Interviewer: The target is a GIY-YIG nuclease family protein from Gammaproteobacteria: MTRRKANQYFHVYILVSQSAESVVKVGKANNLSRTRSLARMGYAGRHDWSHIASFPMNSNHEALALESLVIAKLSNQGYKLPRMSWTNLINGKPSYADECFSCSAEHAITVANEMASLIEQHI

The starting antibody Fv, numbered sequentially along each chain, is: VH: EVQLVESGGDLVKPGGSLKLSCAASGFTFKAFHMSWVRQTPDKRLEWVATIRNKGNKTYYPDTVKGRFTISRDNAKNTLYLQMSSLKSEDTAMYYCTRVFGLSLGFPGPFDYWGQGTSVTVSS VL: NIMMTQSPSSLAVSAGEKVTMNCKSSQSLFNEVLDENALAWYQQKPGQSPKLLIYWADKRHSGVPDRFTGSGSGTDFTLTISSVQTEDLAVYYCHQSLEADKITFGGGTKLEIK

Predicted starting complex, target first:
Amino acid sequence: MTRRKANQYFHVYILVSQSAESVVKVGKANNLSRTRSLARMGYAGRHDWSHIASFPMNSNHEALALESLVIAKLSNQGYKLPRMSWTNLINGKPSYADECFSCSAEHAITVANEMASLIEQHI
Amino acid sequence: EVQLVESGGDLVKPGGSLKLSCAASGFTFKAFHMSWVRQTPDKRLEWVATIRNKGNKTYYPDTVKGRFTISRDNAKNTLYLQMSSLKSEDTAMYYCTRVFGLSLGFPGPFDYWGQGTSVTVSS
Amino acid sequence: NIMMTQSPSSLAVSAGEKVTMNCKSSQSLFNEVLDENALAWYQQKPGQSPKLLIYWADKRHSGVPDRFTGSGSGTDFTLTISSVQTEDLAVYYCHQSLEADKITFGGGTKLEIK
């Protein structure tokens, strides 16, 4: 993957926070400064988000499909954490986090790779 | 626990062929990209080949391209390296490795390594 | 190919001392897609296979003691062991994985305990 190809993709990403207990975030973005931004904002009250996987997709629709599959699978397995309120440190405003999971980074990677393979099969 | 067990290393003459195997257990093998890395007698590490989780794409350095073929059987949880046209500089310990955090198009580090199988190419 | 140069080639320290070793790449390892540097550190103890210590330049792999710290960016990277233990005797390798078909390792730094 090169810099020029990166500018042409929508990305589904998986982040991990290693503070006290493993917390995984699943999201999508069309620019990949996302990891640094989330840590600076204090997303879900955490400042140590690190990037563990990214899945470039050719369209926003495909990125939404993959993100939705990963979220649905992890939620169905019982890993979805309750909605969390947090304070955005950049703008001082309250916000919510809905896409956080209590599974390990390895499990999240496993699910994401399986869902990505399903998307490739149907495309 | 993640286990990677290599086999098939042997003493072969220059120009010969050899097929290495790696039996994987303790994780969802089909969800992960896999690699071979070798360690030469002078202790240098050299990447040899990578195969994606579905087996649909492979990568090689120029030093082995055209001579080595990486493959996998996801039903048997087994990784292979077919080596042909062997040269004395192919003498090494060959490690089976798992790729951590890899997404489509982005290589990750090698988070688990087997114990290796020894290949000696000598007249 | 991206050249990876490690220094020093070897060093010896007493238990409890701080150790710093360096890895330099011939070009930037910053991956704009991941917003991370594609640099990892491995530990190889005598008679063992390599073990991942640090990924994305400064992230500790699971189970790695916090005395191991990775730092740096771009072309210059450092592995630091804050208080060396006797079990840290090993060769340490850096590894770049910026592109899927151009993966290279440094030549290693051998750490000995006096």

Where does it sit?

Designer: The heavy chain lies against the target helix bearing Glu106, Ile109, Thr110, Asn113 and Glu120. The light chain meets target Ser33 and the strand at Ser50 and His51. Every structure and outcome here is computed, plausible but unverified by measurement.

Interviewer: I'm tempted to drop heavy-chain p.Ser103Phe + light-chain p.Trp56Lys. Would I miss a better binder?

Designer: No, predicted binding declines. Ser103 in CDR-H3 only grazes target Ser54 and Pro56, while Trp56 in CDR-L2 hydrogen-bonds to the target His51 backbone. The variant has no reliable pose, so either added bulk or the lost tryptophan could be responsible.

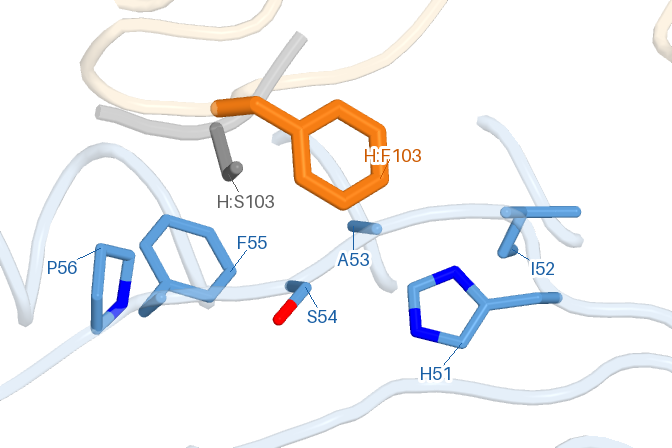
Heavy-chain p.Ser103Phe overlaid on the earlier pose near target Ser54 and Pro56, with the old side chain gray, the new orange and the target blue. In every panel, a dashed line is a polar contact in that particular model; some don't hold up in repeat predictions, and the text doesn't count them.

Interviewer: Would heavy-chain p.Ala31Leu count as affinity-maturing?

Designer: No, it sharply erodes predicted affinity. Ala31 in CDR-H1 rests on target Thr110, and its backbone hydrogen-bonds to target Asn113. With leucine, no dependable pose emerges, perhaps because its shape fits poorly against the helix.

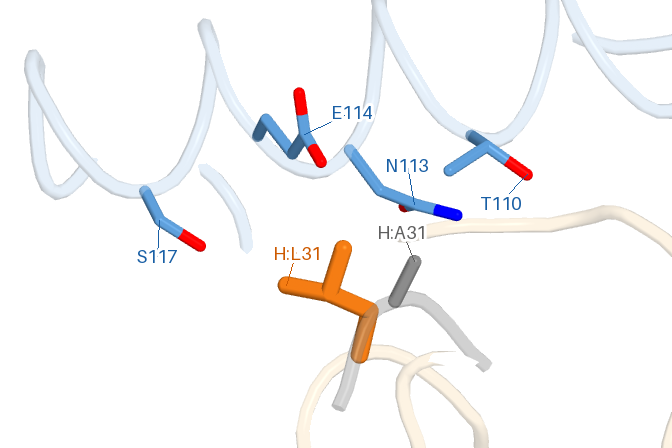
Heavy-chain p.Ala31Leu beside target Thr110 and Asn113.

Interviewer: Is light-chain p.Asn31Asp a gain-of-affinity swap?

Designer: Yes, predicted affinity improves, and this becomes the working design. Asn31 in CDR-L1 has no lasting partner, whereas aspartate forms a salt bridge with target Arg3. Adding charge at nearly constant size likely explains the gain, though other contacts rearrange too, with heavy-chain Arg52 reaching target Glu120.

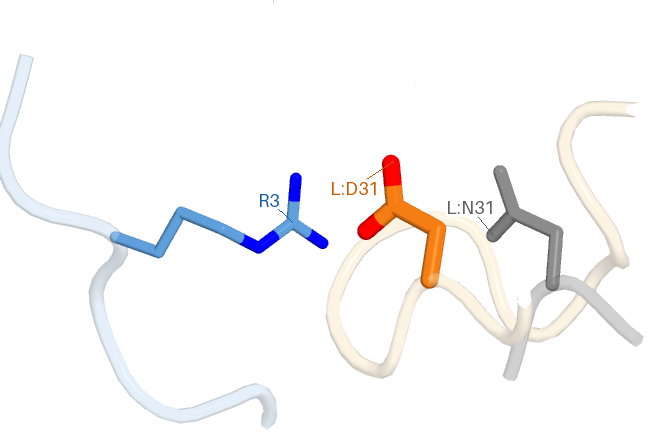
Light-chain p.Asn31Asp with target Arg3.

Interviewer: Can heavy-chain p.Thr28Ile + p.Ser103Thr with light-chain p.Asp31Gly out-bind the working design?

Designer: No, it is predicted to fall far short. Ile28 touches target Thr110 as threonine does, but Thr103 only brushes target Ser54, where serine nestles against Ser54 and Phe55. Glycine gives up the bridge to target Arg3, and the pose moves. I suspect the lost charge, but the swaps aren't separated.

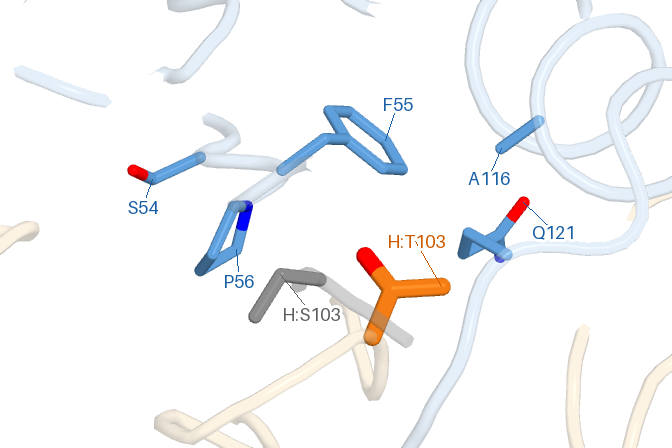
Heavy-chain p.Ser103Thr near target Ser54, Phe55 and Pro56.

Interviewer: Characterise the outcome of heavy-chain p.Leu104Glu + p.Gly105Leu with light-chain p.Val33Leu.

Designer: Predicted binding improves, and all three carry forward. In CDR-H3, glycine 105 has no steady partner, but leucine lies against target Met1 and Ala6, its backbone hydrogen-bonding to Arg3. Position 104 leaves target Glu120 and barely reaches Met1. Light-chain residue 33 trades target Tyr9 and Pro56 for Ala6 and Leu32. Nonpolar cover around the target's N-terminus may help, though the pose shifts and the credit is shared.

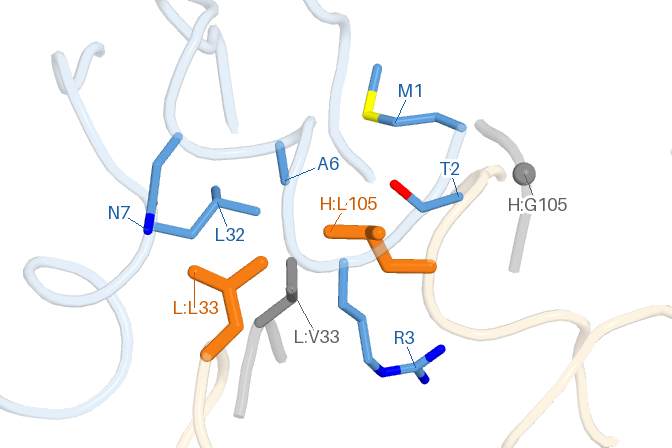
Light-chain p.Val33Leu and heavy-chain p.Gly105Leu near target Met1, Arg3, Ala6 and Leu32, with the old binder overlaid on the new pose.

Interviewer: I need something at least as good as the working design. Does light-chain p.Leu34Val clear that bar?

Designer: No, it falls short in the prediction. Both side chains touch target Leu32 and His51, so the local contacts don't explain it. The shorter valine may reseat the antibody: the pose changes, and heavy-chain Thr28 and Phe32 lose their hold on the target helix.

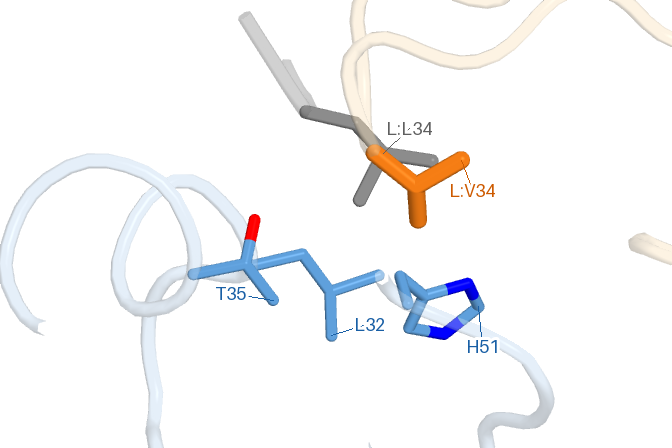
Light-chain p.Leu34Val beside target Leu32 and His51.

Interviewer: Would skipping heavy-chain p.Phe32Ile with light-chain p.Leu33Thr + p.Tyr55Ser cost me a better binder?

Designer: No, expected binding drops steeply. Phe32 covers target Glu106 and Ile109, Leu33 covers target Ala6 and Leu32, and framework Tyr55 hydrogen-bonds to target Ser50. No trustworthy pose remains, plausibly because shrinking all three weakens separate parts of the interface at once.

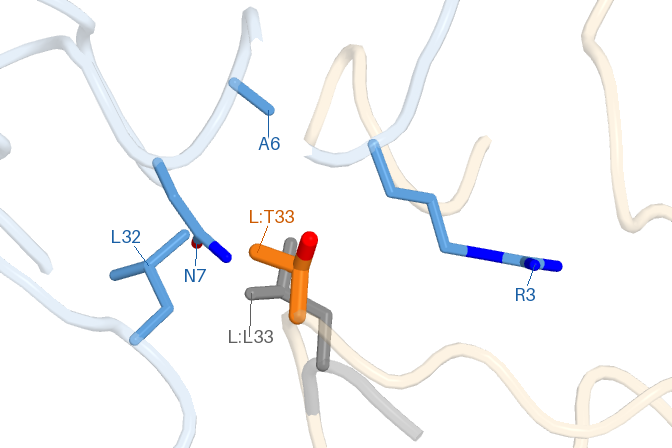
Light-chain p.Leu33Thr near target Ala6 and Leu32.

Interviewer: Does light-chain p.Asp31Gln + p.Leu34Ile mature affinity?

Designer: No, computed affinity erodes. Neutral glutamine loses the bridge to target Arg3. Ile34 keeps target His51 and trades contact with Leu32 for a backbone hydrogen bond to Thr35. Heavy-chain Leu105 also leaves target Met1 and Ala6, suggesting a looser grip on the N-terminus.

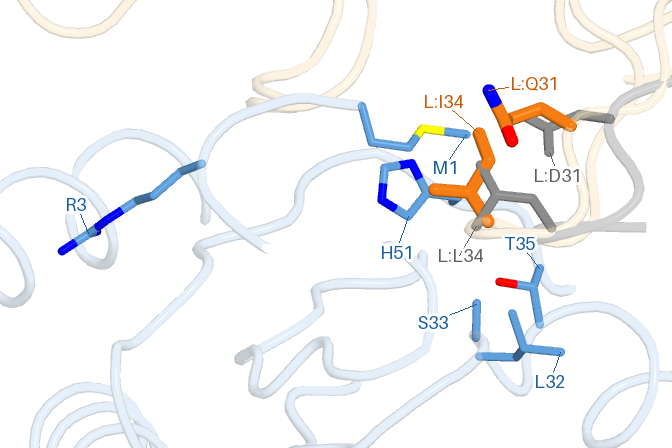
Light-chain p.Leu34Ile + p.Asp31Gln near target Arg3, Leu32, Thr35 and His51.

Interviewer: Is there an affinity gain from heavy-chain p.Phe27His with light-chain p.Asp31Glu + p.Leu33Glu?

Designer: No, modelled affinity falls. Either residue at 27 only skims target Glu106, and Glu31 preserves the bridge to target Arg3. Glu33 keeps target Ala6 and gains a backbone hydrogen bond with Ser33, but loses Leu32. Charge may suit that nonpolar patch poorly, or the longer acid at 31 may fit less well.

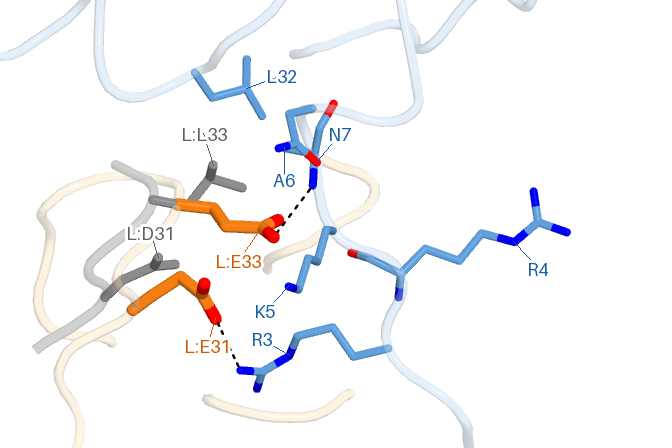
Light-chain p.Leu33Glu + p.Asp31Glu near target Arg3, Ala6 and Leu32.

Interviewer: Can light-chain p.Asp31Gln alone beat the working design?

Designer: No, its predicted binding is weaker. Aspartate both leans on target Arg3 and pairs with its charge, while glutamine finds no stable contact. The backbone bond from light-chain Leu98 to that arginine also disappears. This isolated swap supports the value of aspartate here.

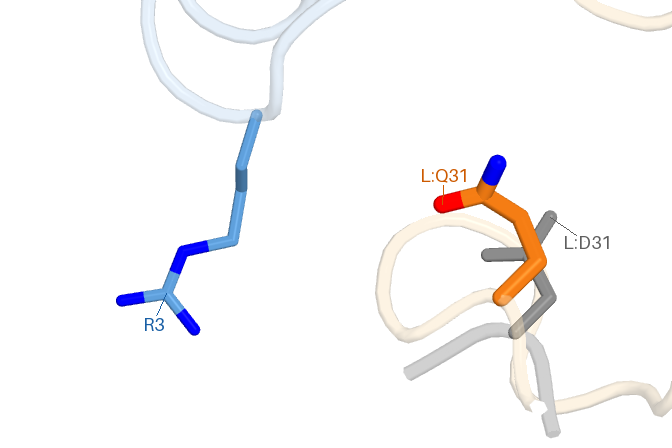
Light-chain p.Asp31Gln with target Arg3.

Interviewer: How would you describe the outcome of heavy-chain p.Asn53Ser + light-chain p.Ser62Asn?

Designer: Predicted binding is impaired. Asn53 in CDR-H2 hydrogen-bonds to target Asn113, which the shorter serine hardly reaches. Position 62 loses only a glancing touch on target Gln18, so the missing hydrogen bond is the likelier cause.

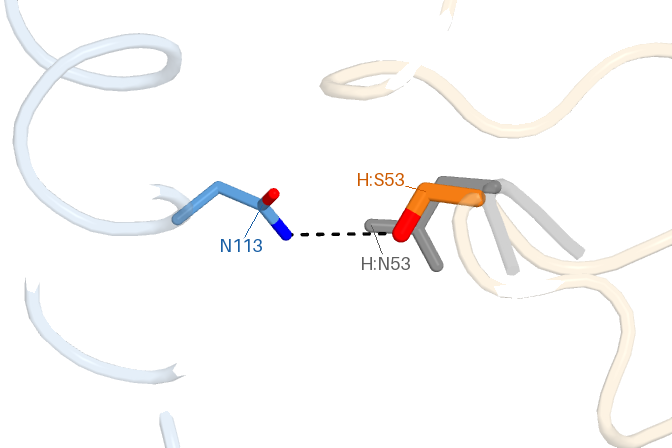
Heavy-chain p.Asn53Ser beside target Asn113.

Interviewer: Does heavy-chain p.Phe106Tyr + p.Gly108Leu with light-chain p.His61Tyr at least match the working design?

Designer: Yes, it is predicted to surpass it, and all three stay. Phe106 in CDR-H3 has no consistent contact, whereas tyrosine lies on target His51 and Ser54 and hydrogen-bonds to the Ala53 backbone. Leu108 brushes target His51 and Ile52, out of glycine's reach, and position 61 still just skims target Gln18. A ring with a hydroxyl should suit an exposed strand, although no trial isolates it.

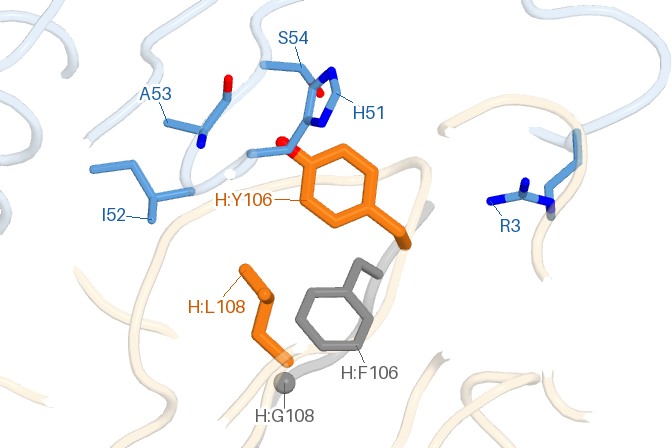
Heavy-chain p.Phe106Tyr + p.Gly108Leu along target His51, Ile52, Ala53 and Ser54.

Interviewer: Suppose I drop heavy-chain p.Lys30Asn + light-chain p.Leu34Val. Do I miss a better binder?

Designer: Yes, keep both; predicted binding improves, making this the working design. Lys30 in CDR-H1 scarcely meets target Asn113, while Asn30 bonds to it through the backbone. Val34 retains target His51, and neighbouring Leu33 gains a backbone hydrogen bond with target Ser33. Valine alone fared worse earlier, so either Asn30 outweighs it or the changed surroundings now suit it.

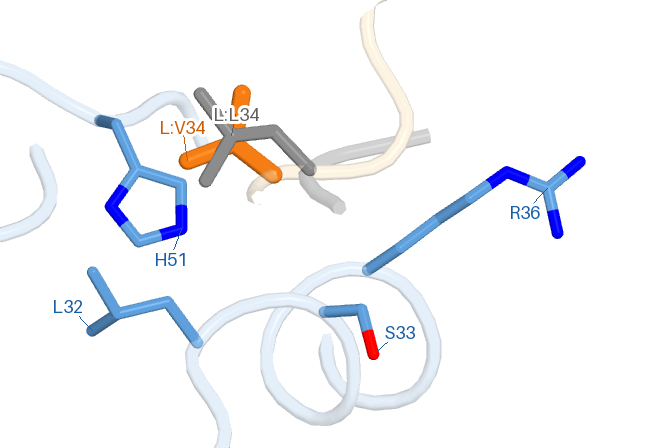
Light-chain p.Leu34Val near target Leu32, Ser33, Arg36 and His51.

Interviewer: Would heavy-chain p.Gly26His + p.Ala31Ile + p.Leu105Phe be considered affinity-maturing?

Designer: No, predicted affinity erodes. His26 loses glycine's faint touch on target Glu106. Ile31 spreads from target Asn113 onto Ile109 and Thr110, but heavy-chain Thr28, Phe32 and Asn53 lose contacts with those same residues. Phe105 reaches target Ala6, Tyr9, His11 and Pro56, giving up Met1 and the backbone bond to Arg3. The bulkier residues seem to gain contacts at the expense of existing ones.

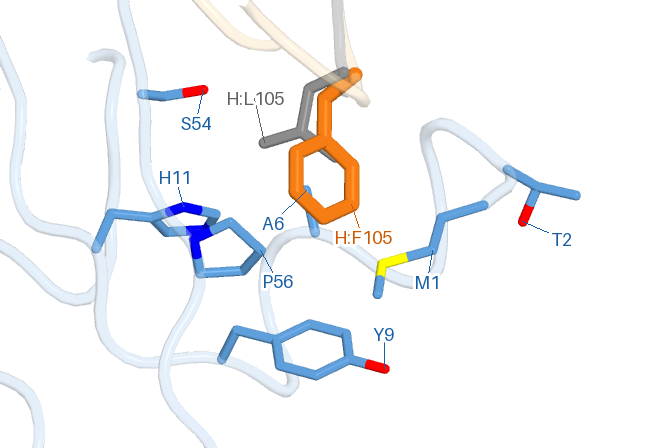
Heavy-chain p.Leu105Phe near target Met1, Ala6, Tyr9, His11 and Pro56.

Interviewer: Which design comes out best?

Designer: The one from the trial that adds heavy-chain Asn30 and light-chain Val34. It has a confidently modelled interface and far better predicted binding than the start: VH: EVQLVESGGDLVKPGGSLKLSCAASGFTFNAFHMSWVRQTPDKRLEWVATIRNKGNKTYYPDTVKGRFTISRDNAKNTLYLQMSSLKSEDTAMYYCTRVFGLSELYPLPFDYWGQGTSVTVSS VL: NIMMTQSPSSLAVSAGEKVTMNCKSSQSLFDELVDENALAWYQQKPGQSPKLLIYWADKRYSGVPDRFTGSGSGTDFTLTISSVQTEDLAVYYCHQSLEADKITFGGGTKLEIK

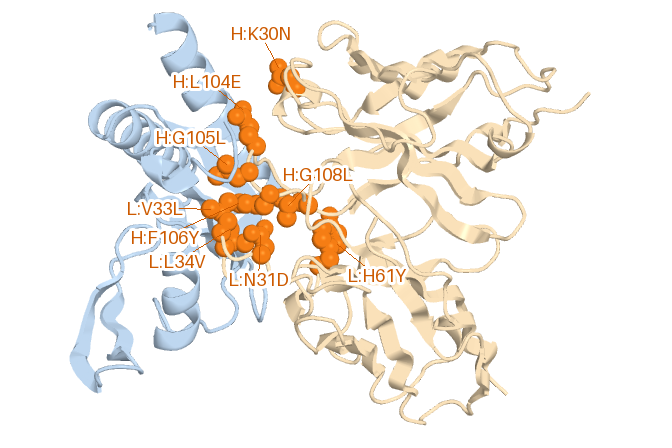
The final complex, with the target pale blue, the binder pale orange and side chains that differ from the start as orange spheres.

Interviewer: What does this target want from a binder?

Designer: The predictions favor engaging its N-terminus, strand and helix together. At the N-terminus, they favor aspartate at light-chain 31 for target Arg3, with leucines at light-chain 33 and heavy-chain 105.

Along the strand, they favor aromatics that can hydrogen-bond: heavy-chain Tyr106 and light-chain Tyr55 and Trp56. Heavy-chain Leu102 pairs its backbone with target Ile52 and Ser54, small polar Ser103 bonds to target Ser54, and Phe100 and Leu108 cover target Ile52.

On the helix, they favor heavy-chain Ala31 and Phe32 for close packing, Asn30 and Asn53 at target Asn113, and positive Arg98 and Lys54 opposite target Glu106 and Glu120.

They argue against neutralising light-chain Asp31 or putting leucine at heavy-chain 31. More tentatively, since these swaps come in groups, avoid enlarging heavy-chain 103 or 105, making light-chain 33 polar, or shrinking the interface aromatics.